Q: The target is a UspA domain-containing protein, or possibly one domain of it: MDIDLVLAPVDGSDQSERAAEYAIAVAERYDADLHLLFVIDERLHRDIDSGTVSATAIAEEHRAFTESIRERFHDAHDGVFETSSATAFSETRLMQTPGSVVLDVAEDLNADFIVVPREEGSEEAVGRAATYVIEYASQPVLTV

The starting binder is a nanobody, numbered sequentially along its chain: EVQLVESGGGLVQAGGSLRLSCVASGITISTHYMAWYRQPPGNERDWVATIINELTYYADSVKGRFTVSRDNAKNTLYLQMNSLEPEDTATYYCWDDSTDIWGQGTLVTVSS

Modelled complex:
């Protein structure tokens, strides 16, 4: 069994940070690369547009979160760290959800392993994805 | 080698417009989370605008005046700046989240 690429969807939450830590451990164990996927769902988009959440604060949080995970990955492992970002909604497509986006990206990247946080009644984008990812993923999935 | 190169800065009078470009090489940026930042003289670097896929977000101070866009065929990020004010004077930087790479910056000076 070859695990060359681990996918970790994140949204800046504590749960997704914990999941990313386990993804680093999996990538280290298998001598694999790590791809961090930052997910923006429709709720976060509406909160930014309405001014309920500061766009500046989200931008700073995103950068700080990604930088922190990058540093921890490279402290632990000498693999490739890449990121991408995706929206879990679309004005032009009928249905785009956190779970479906994670699986689409996993397929596009040929990810071998997916690490997601457990769905604990969270309103967070990535936490809401876990059940869908477990049910429909062709890859091994670790929920934490 | 991954590089981001900004251009289009210069001196402009208040009320004027400028279009900044950020040409990426060594990576394809079409789906990347990218942003513009600016650093006013003697101050810290401030977030200006973000683009992700088809979505854009702006700092309150520039909303309605600035537009970020991307030309995937040219692998280039743009910042259209309209109704410029002296407080917009800064060095503008392009940033790519995926690589954590910054450009060298392009200076914009807005005179009253």
């Amino acid at each position: 069994m070859d695990i060359d690429l681990v996918l970790a969807p994140v949204d800046g939450s504590d749960q997704s940070e914990r999941a990313a830590e386990y993804a680093i451990a999996v990538a280290e164990r298998y001598d694999a690369d790590l791809h961090l996927l930052f997910v923006i769902d429709e709720r976060l988009h509406r909160d930014i547009d309405s001014g309920t959440v500061s766009a500046t604060a989200i931008a700073e949080e995103h950068r700080a979160f990604t930088e922190s995970i990058r540093e921890r990955f490279h402290d632990a492992h000498d693999g490739v760290f890449e990121t991408s970002s995706a929206t879990a909604f679309s004005e032009t497509r009928l249905m785009q959800t956190p779970g479906s986006v994670v699986l689409d990206v996993a397929e596009d990247l040929n990810a071998d392993f997916i690490v997601v946080p457990r769905e604990e009644g969270s309103e967070e984008a990535v936490g809401r994805a876990a059940t869908y990812v477990i049910e429909y993923a062709s890859q091994p999935v670790l929920t934490v | 080698e991954v590089q981001l190169v900004e251009s289009g800065g210069g001196l402009v009078q208040a009320g004027g417009s400028l279009r900044l470009s950020c040409v990426a090489s060594g990576i394809t940026i079409s789906t990347h989370y990218m942003a513009w930042y600016r650093q006013p003289p003697g101050n810290e670097r401030d977030w200006v605008a973000t683009i992700i896929n088809e979505l854009t977000y702006y700092a309150d101070s520039v909303k309605g005046r600035f537009t970020v866009s991307r030309d995937n065929a040219k692998n280039t990020l743009y910042l259209q700046m309209n109704s410029l004010e002296p407080e917009d004077t800064a060095t503008y930087y392009c940033w790519d989240d995926s690589t954590d790479i910054w450009g060298q910056g392009t200076l914009v000076t807005v005179s009253s």

How does it sit?

A: Every structure and binding effect here is computed, and none is measured. The nanobody spans target helices and a neighbouring strand. In its CDR2, Ile52 rests on target Ile40, Ser85 and Ala86, while Leu55 and Tyr57 flank target His45. In CDR3, Asp97 and Ser98 hydrogen-bond to the target around His62, Arg70 and Thr83. Binder Trp47 covers target Ala55, Thr56 and Ala59, and binder Trp95 and Trp102 lie against target Arg63. I'll call the best design so far the template.

Q: Rank the binder swap Asn53 to Phe against the template. Which binds more strongly?

A: The template, by a wide predicted margin. Asn53 in CDR2 only grazes target Ser85, Ala86 and Thr87, and the mutant has no reliable pose. A large, nonpolar ring may be a poor match for this fairly polar stretch of strand.

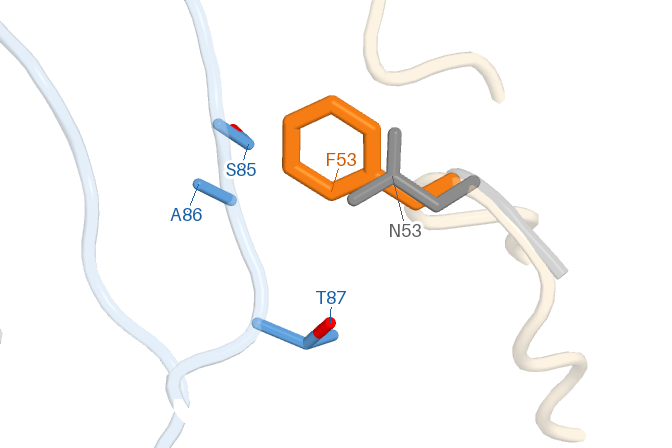
Asn53 to Phe, overlaid on the earlier pose near Ser85, Ala86 and Thr87, with the old side chain gray, the new one orange and target residues blue. In every panel, a dashed line is a polar contact in that particular model; the text goes by what most predictions agree on, which may be fewer bonds.

Q: Suppose Leu55 to Glu were present. Would this become a poorer binder?

A: Yes, a far poorer one in the predictions. Leu55 nestles against target His45, Thr87 and Phe89, whereas the mutant cannot be placed with confidence. Glutamate probably gives up hydrophobic contact and brings a charge that is costly to shield from water.

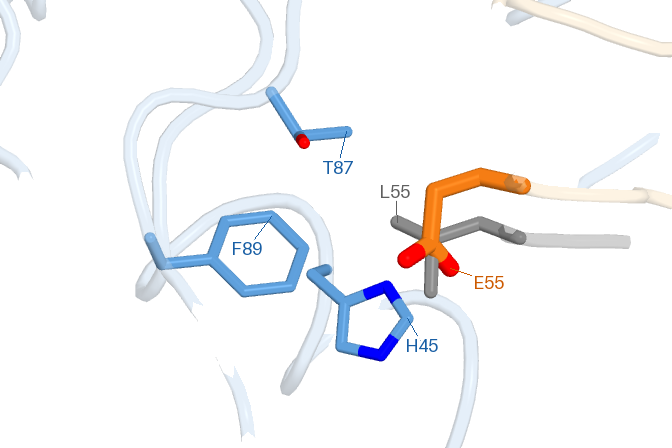
Leu55 to Glu beside target His45, Thr87 and Phe89.

Q: I'm worried Tyr33 to Phe might wreck binding. Should I be?

A: No, predicted binding hardly moves. Either ring at this CDR1 position lies against target His62 and Ser85, so the hydroxyl appears dispensable. The template keeps Tyr33.

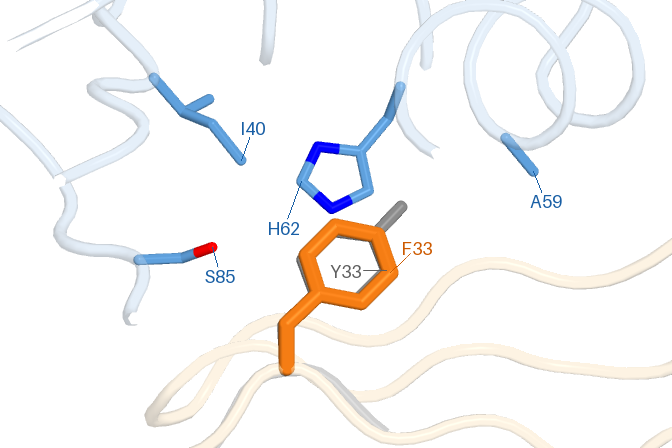
Tyr33 to Phe among target Ile40, Ala59, His62 and Ser85.

Q: Which ranks higher, the template or a mutant with Thr31 to Asn and Ser98 to Gly?

A: The mutant is predicted to bind more strongly, and it becomes the template. Position 31 in CDR1 just brushes target Ser85 either way. Gly98 gives up serine's hydrogen bonds to target Arg70 and Thr83, while binder Asn53 gains one to target Thr87. Glycine's flexibility may let the binder settle differently, but this pair alone can't apportion the credit.

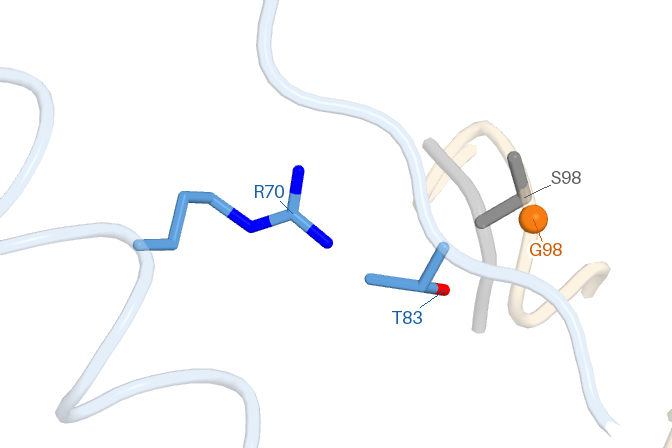
Ser98 to Gly near target Arg70 and Thr83.

Q: With Tyr33 to Ser, would binding suffer?

A: No, it is expected to be about as good as before. The ring's contact with target His62 disappears, and serine scarcely reaches target Ser85. Binder Ile52 and Asp97 also shed some contact with the strand, so the contacts don't explain the tie. Tyr33 stays, though its ring seems optional.

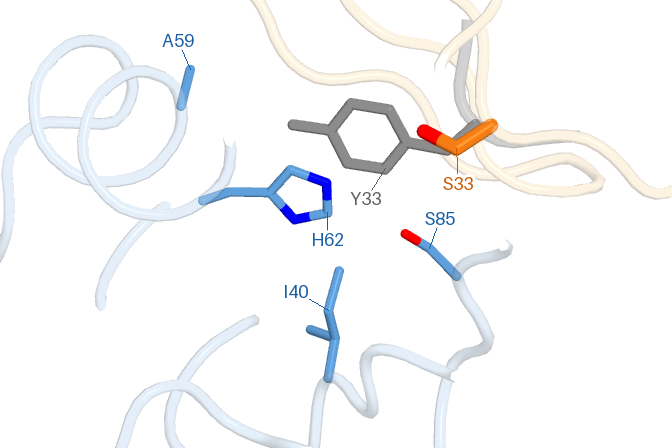
Tyr33 to Ser with target Ile40, Ala59, His62 and Ser85.

Q: Should I worry about Tyr57 to Leu together with Gly98 to Leu?

A: Yes, binding is predicted to worsen sharply. Tyr57 hydrogen-bonds to target His45 and leans on Ile48, while Gly98 sits lightly by target Glu82 and Thr83. The mutant yields no dependable pose. Losing the tyrosine or crowding the CDR3 loop could each be responsible.

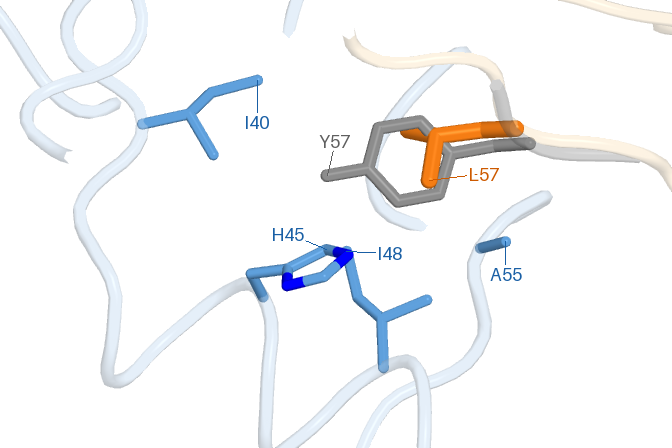
Tyr57 to Leu near target Ile40, His45, Ile48 and Ala55.

Q: How does Asp97 to Ser rank against the template?

A: Far below it in predicted binding. Asp97 hydrogen-bonds to target His62, Thr83 and Ser85, tying a helix and the strand to CDR3. The mutant's placement is uncertain, but serine is shorter and uncharged, and probably cannot span those partners.

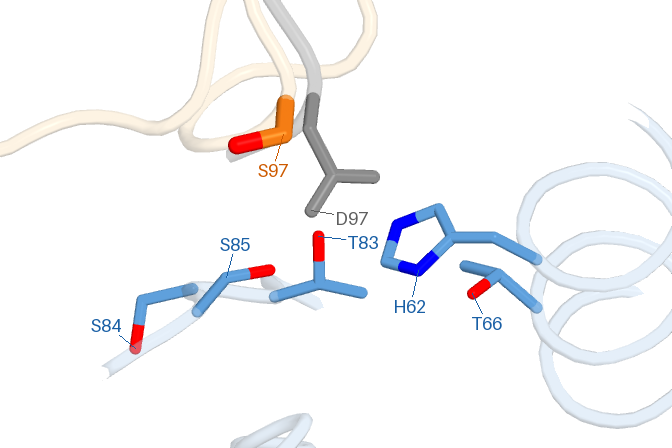
Asp97 to Ser, overlaid on the earlier pose near target His62, Thr83 and Ser85.

Q: Suppose we had Asn53 to Met and Gly98 to Ser. A poorer binder?

A: Yes, much poorer by prediction, with no trustworthy pose. Methionine lacks the amide through which Asn53 bonds to target Thr87, and serine puts a side chain back beside target Thr83. Either swap could contribute.

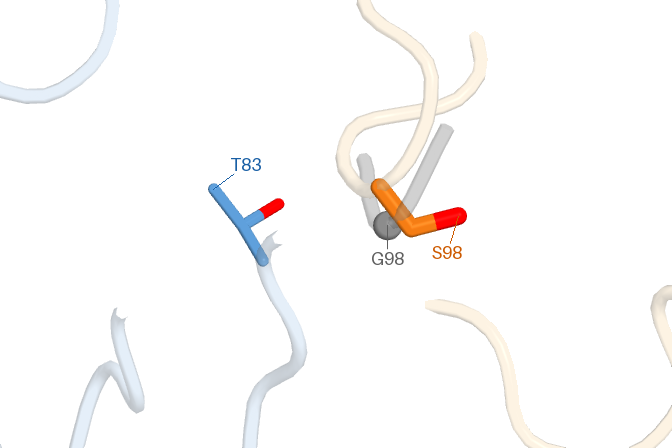
Gly98 to Ser beside target Thr83.

Q: Might Tyr57 to Arg plus Asp97 to Tyr wreck binding?

A: Yes, the predicted loss is large. The swaps replace both the ring against target His45 and Ile48 and the carboxylate between target His62 and Ser85. No convincing pose emerges, so their separate effects are unclear.

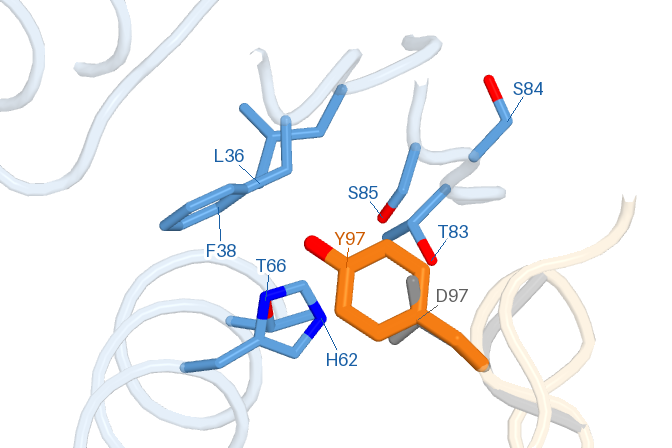
Asp97 to Tyr, overlaid on the earlier pose near target Phe38, His62, Thr83 and Ser85.

Q: Rank Gly98 to Ser alone against the template.

A: The template is predicted to bind more strongly. Serine restores hydrogen bonds to target Arg70 and Thr83, which glycine only skims. However, binder Asn53 loses its bond to target Thr87, Ile52 loses contact with target Ala86 and Thr87, and binder Asp100 comes near the like-charged target Glu67. Local bonds seem to come at the expense of fit elsewhere, which suggests Gly98 contributed to the earlier gain.

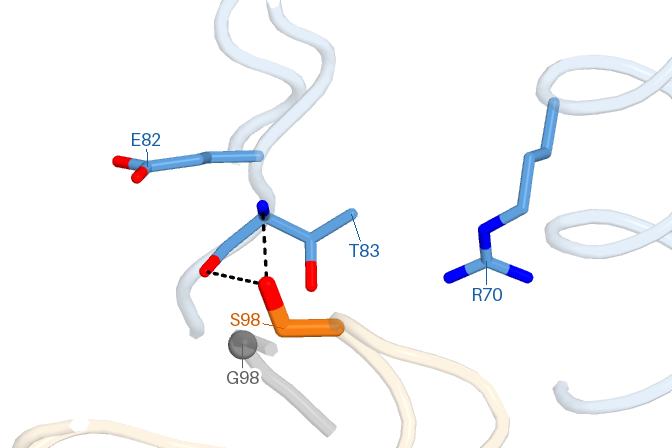
Gly98 to Ser with target Arg70, Glu82 and Thr83.

Q: If Tyr57 to Phe and Ala59 to Ile were present, would the binder be poorer?

A: Yes, the model makes it poorer. Phe57 keeps target Ile48 and reaches Ala55 but lets go of His45. Binder position 59 in CDR2 only grazes target Thr56 with either side chain, and binder Ile52 slips off target Ala86. The loss can't be pinned on one swap.

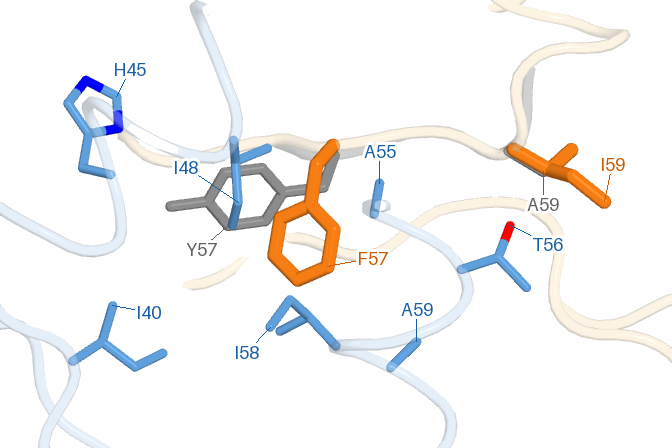
Tyr57 to Phe and binder Ala59 to Ile near target His45, Ile48, Ala55 and Thr56.

Q: I'm uneasy about Asp97 to Tyr with Gly98 to Tyr. Should I be?

A: Yes, predicted binding weakens, and the binder shifts. Tyr97 lies on target Ala59 and Glu60 instead of bonding to His62, Thr83 and Ser85, and Tyr98 rests on target Thr83. Binder Tyr33 and Asn53 find new hydrogen bonds, but binder Tyr37, Trp47 and Ile52 lose contacts. The added bulk seems to force a less favorable seating.

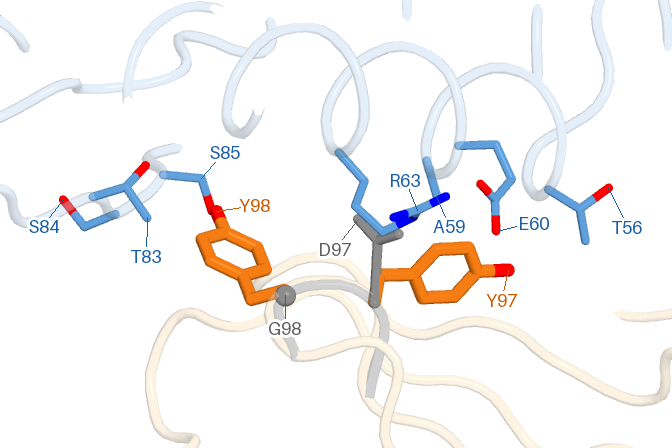
Asp97 to Tyr and Gly98 to Tyr, with the old binder overlaid on the new pose, near target Ala59, Glu60 and Thr83.

Q: Which binds more strongly, the template or Asn53 to Gln?

A: The mutant appears stronger in the predictions and takes over as the template. Glutamine keeps the hydrogen bond to target Thr87, adds one to that residue's backbone and lies snugly against it. The extra methylene probably brings the same amide within better reach.

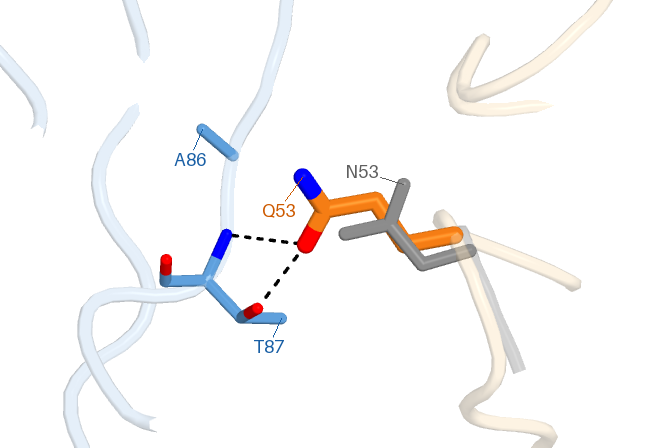
Asn53 to Gln beside target Ala86 and Thr87.

Q: Suppose Asp97 to Glu were added. Would binding be poorer?

A: No, it is predicted to improve, so this is the new template. Glutamate retains aspartate's hydrogen bonds to target His62, Thr83 and Ser85. It also contacts target Ser84 and bonds to the backbone of Ser85. The longer acid apparently reaches the strand more fully.

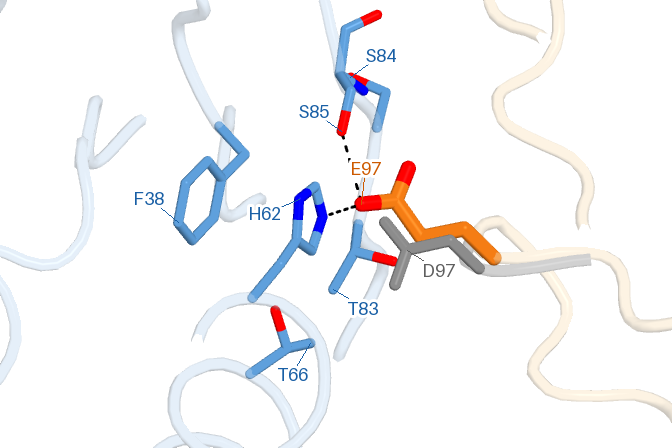
Asp97 to Glu among target His62, Thr83, Ser84 and Ser85.

Q: Is Gln53 to Leu a cause for worry?

A: Yes, computed binding falls steeply, and no pose is credible. Leucine's side chain cannot make glutamine's hydrogen bonds to target Thr87. Together with the Phe and Met mutants, this suggests that the position needs a polar tip.

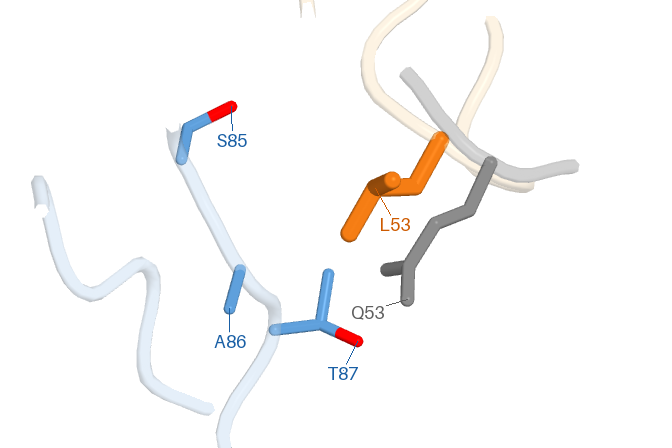
Gln53 to Leu near target Ser85, Ala86 and Thr87.

Q: Rank Gly98 to Ala against the template. Which is stronger?

A: Neither; their predicted binding looks equivalent. Both residues make only glancing contact with target Thr83. A methyl group seems to fit without drawing the loop into new bonds as serine did. Gly98 stays.

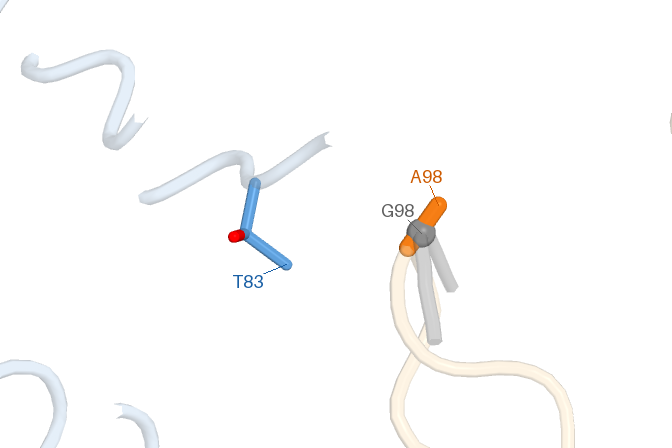
Gly98 to Ala beside target Thr83.

Q: Would Tyr57 to Leu on its own make a poorer binder?

A: No, it should be about as good, according to the predictions. Leucine keeps target Ile48 but loses both the hydrogen bond and the contact with His45, and binder Ile52 loses target Ala86. That bond therefore seems optional. Suspicion for the earlier double-leucine result falls on Leu98, although the template has changed since. Tyr57 stays.

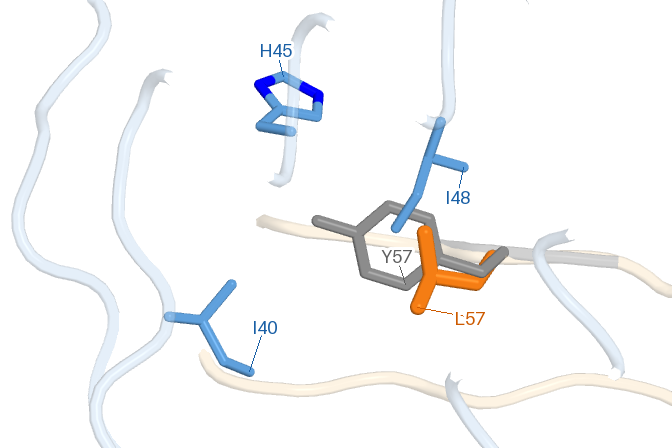
Tyr57 to Leu near target Ile40, His45 and Ile48.

Q: Which design is best overall?

A: The one carrying Thr31 to Asn, Asn53 to Gln, Asp97 to Glu and Ser98 to Gly. It is predicted to bind far better than the start, with a confidently modelled interface.

Its sequence is: EVQLVESGGGLVQAGGSLRLSCVASGITISNHYMAWYRQPPGNERDWVATIIQELTYYADSVKGRFTVSRDNAKNTLYLQMNSLEPEDTATYYCWDEGTDIWGQGTLVTVSS

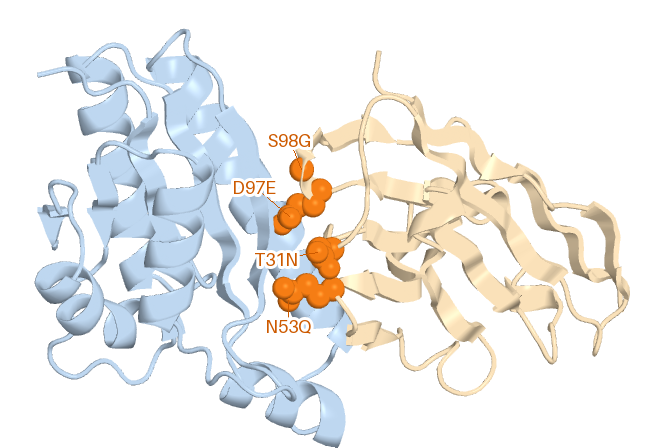
The final complex, with the target pale blue, the binder pale orange and side chains that differ from the start as orange spheres.

Q: What does this target want from a binder?

A: The predictions favor polar side chains long enough to reach the target's strand: Gln53 for target Thr87, and Glu97 for target His62 and Ser85. They favor a hydrophobic Leu55 against target His45 and Phe89, and a tiny residue, glycine or alanine, at binder position 98. Binder position 33 accepts Tyr, Phe or Ser, and position 57 accepts Tyr or Leu against target Ile48.

Binder Ile52 on the strand, Trp47 on a helix, and Tyr37, Trp95 and Trp102 around target Arg63 complete the modelled surface, along with a salt bridge from binder Asp100 to target Arg70. None of these was swapped, so their importance is untested.

The predictions argue against nonpolar side chains at binder position 53, glutamate at 55, serine at 97 and serine at 98. Bulky residues at 97 or 98 also fare poorly, though they appear only in paired swaps.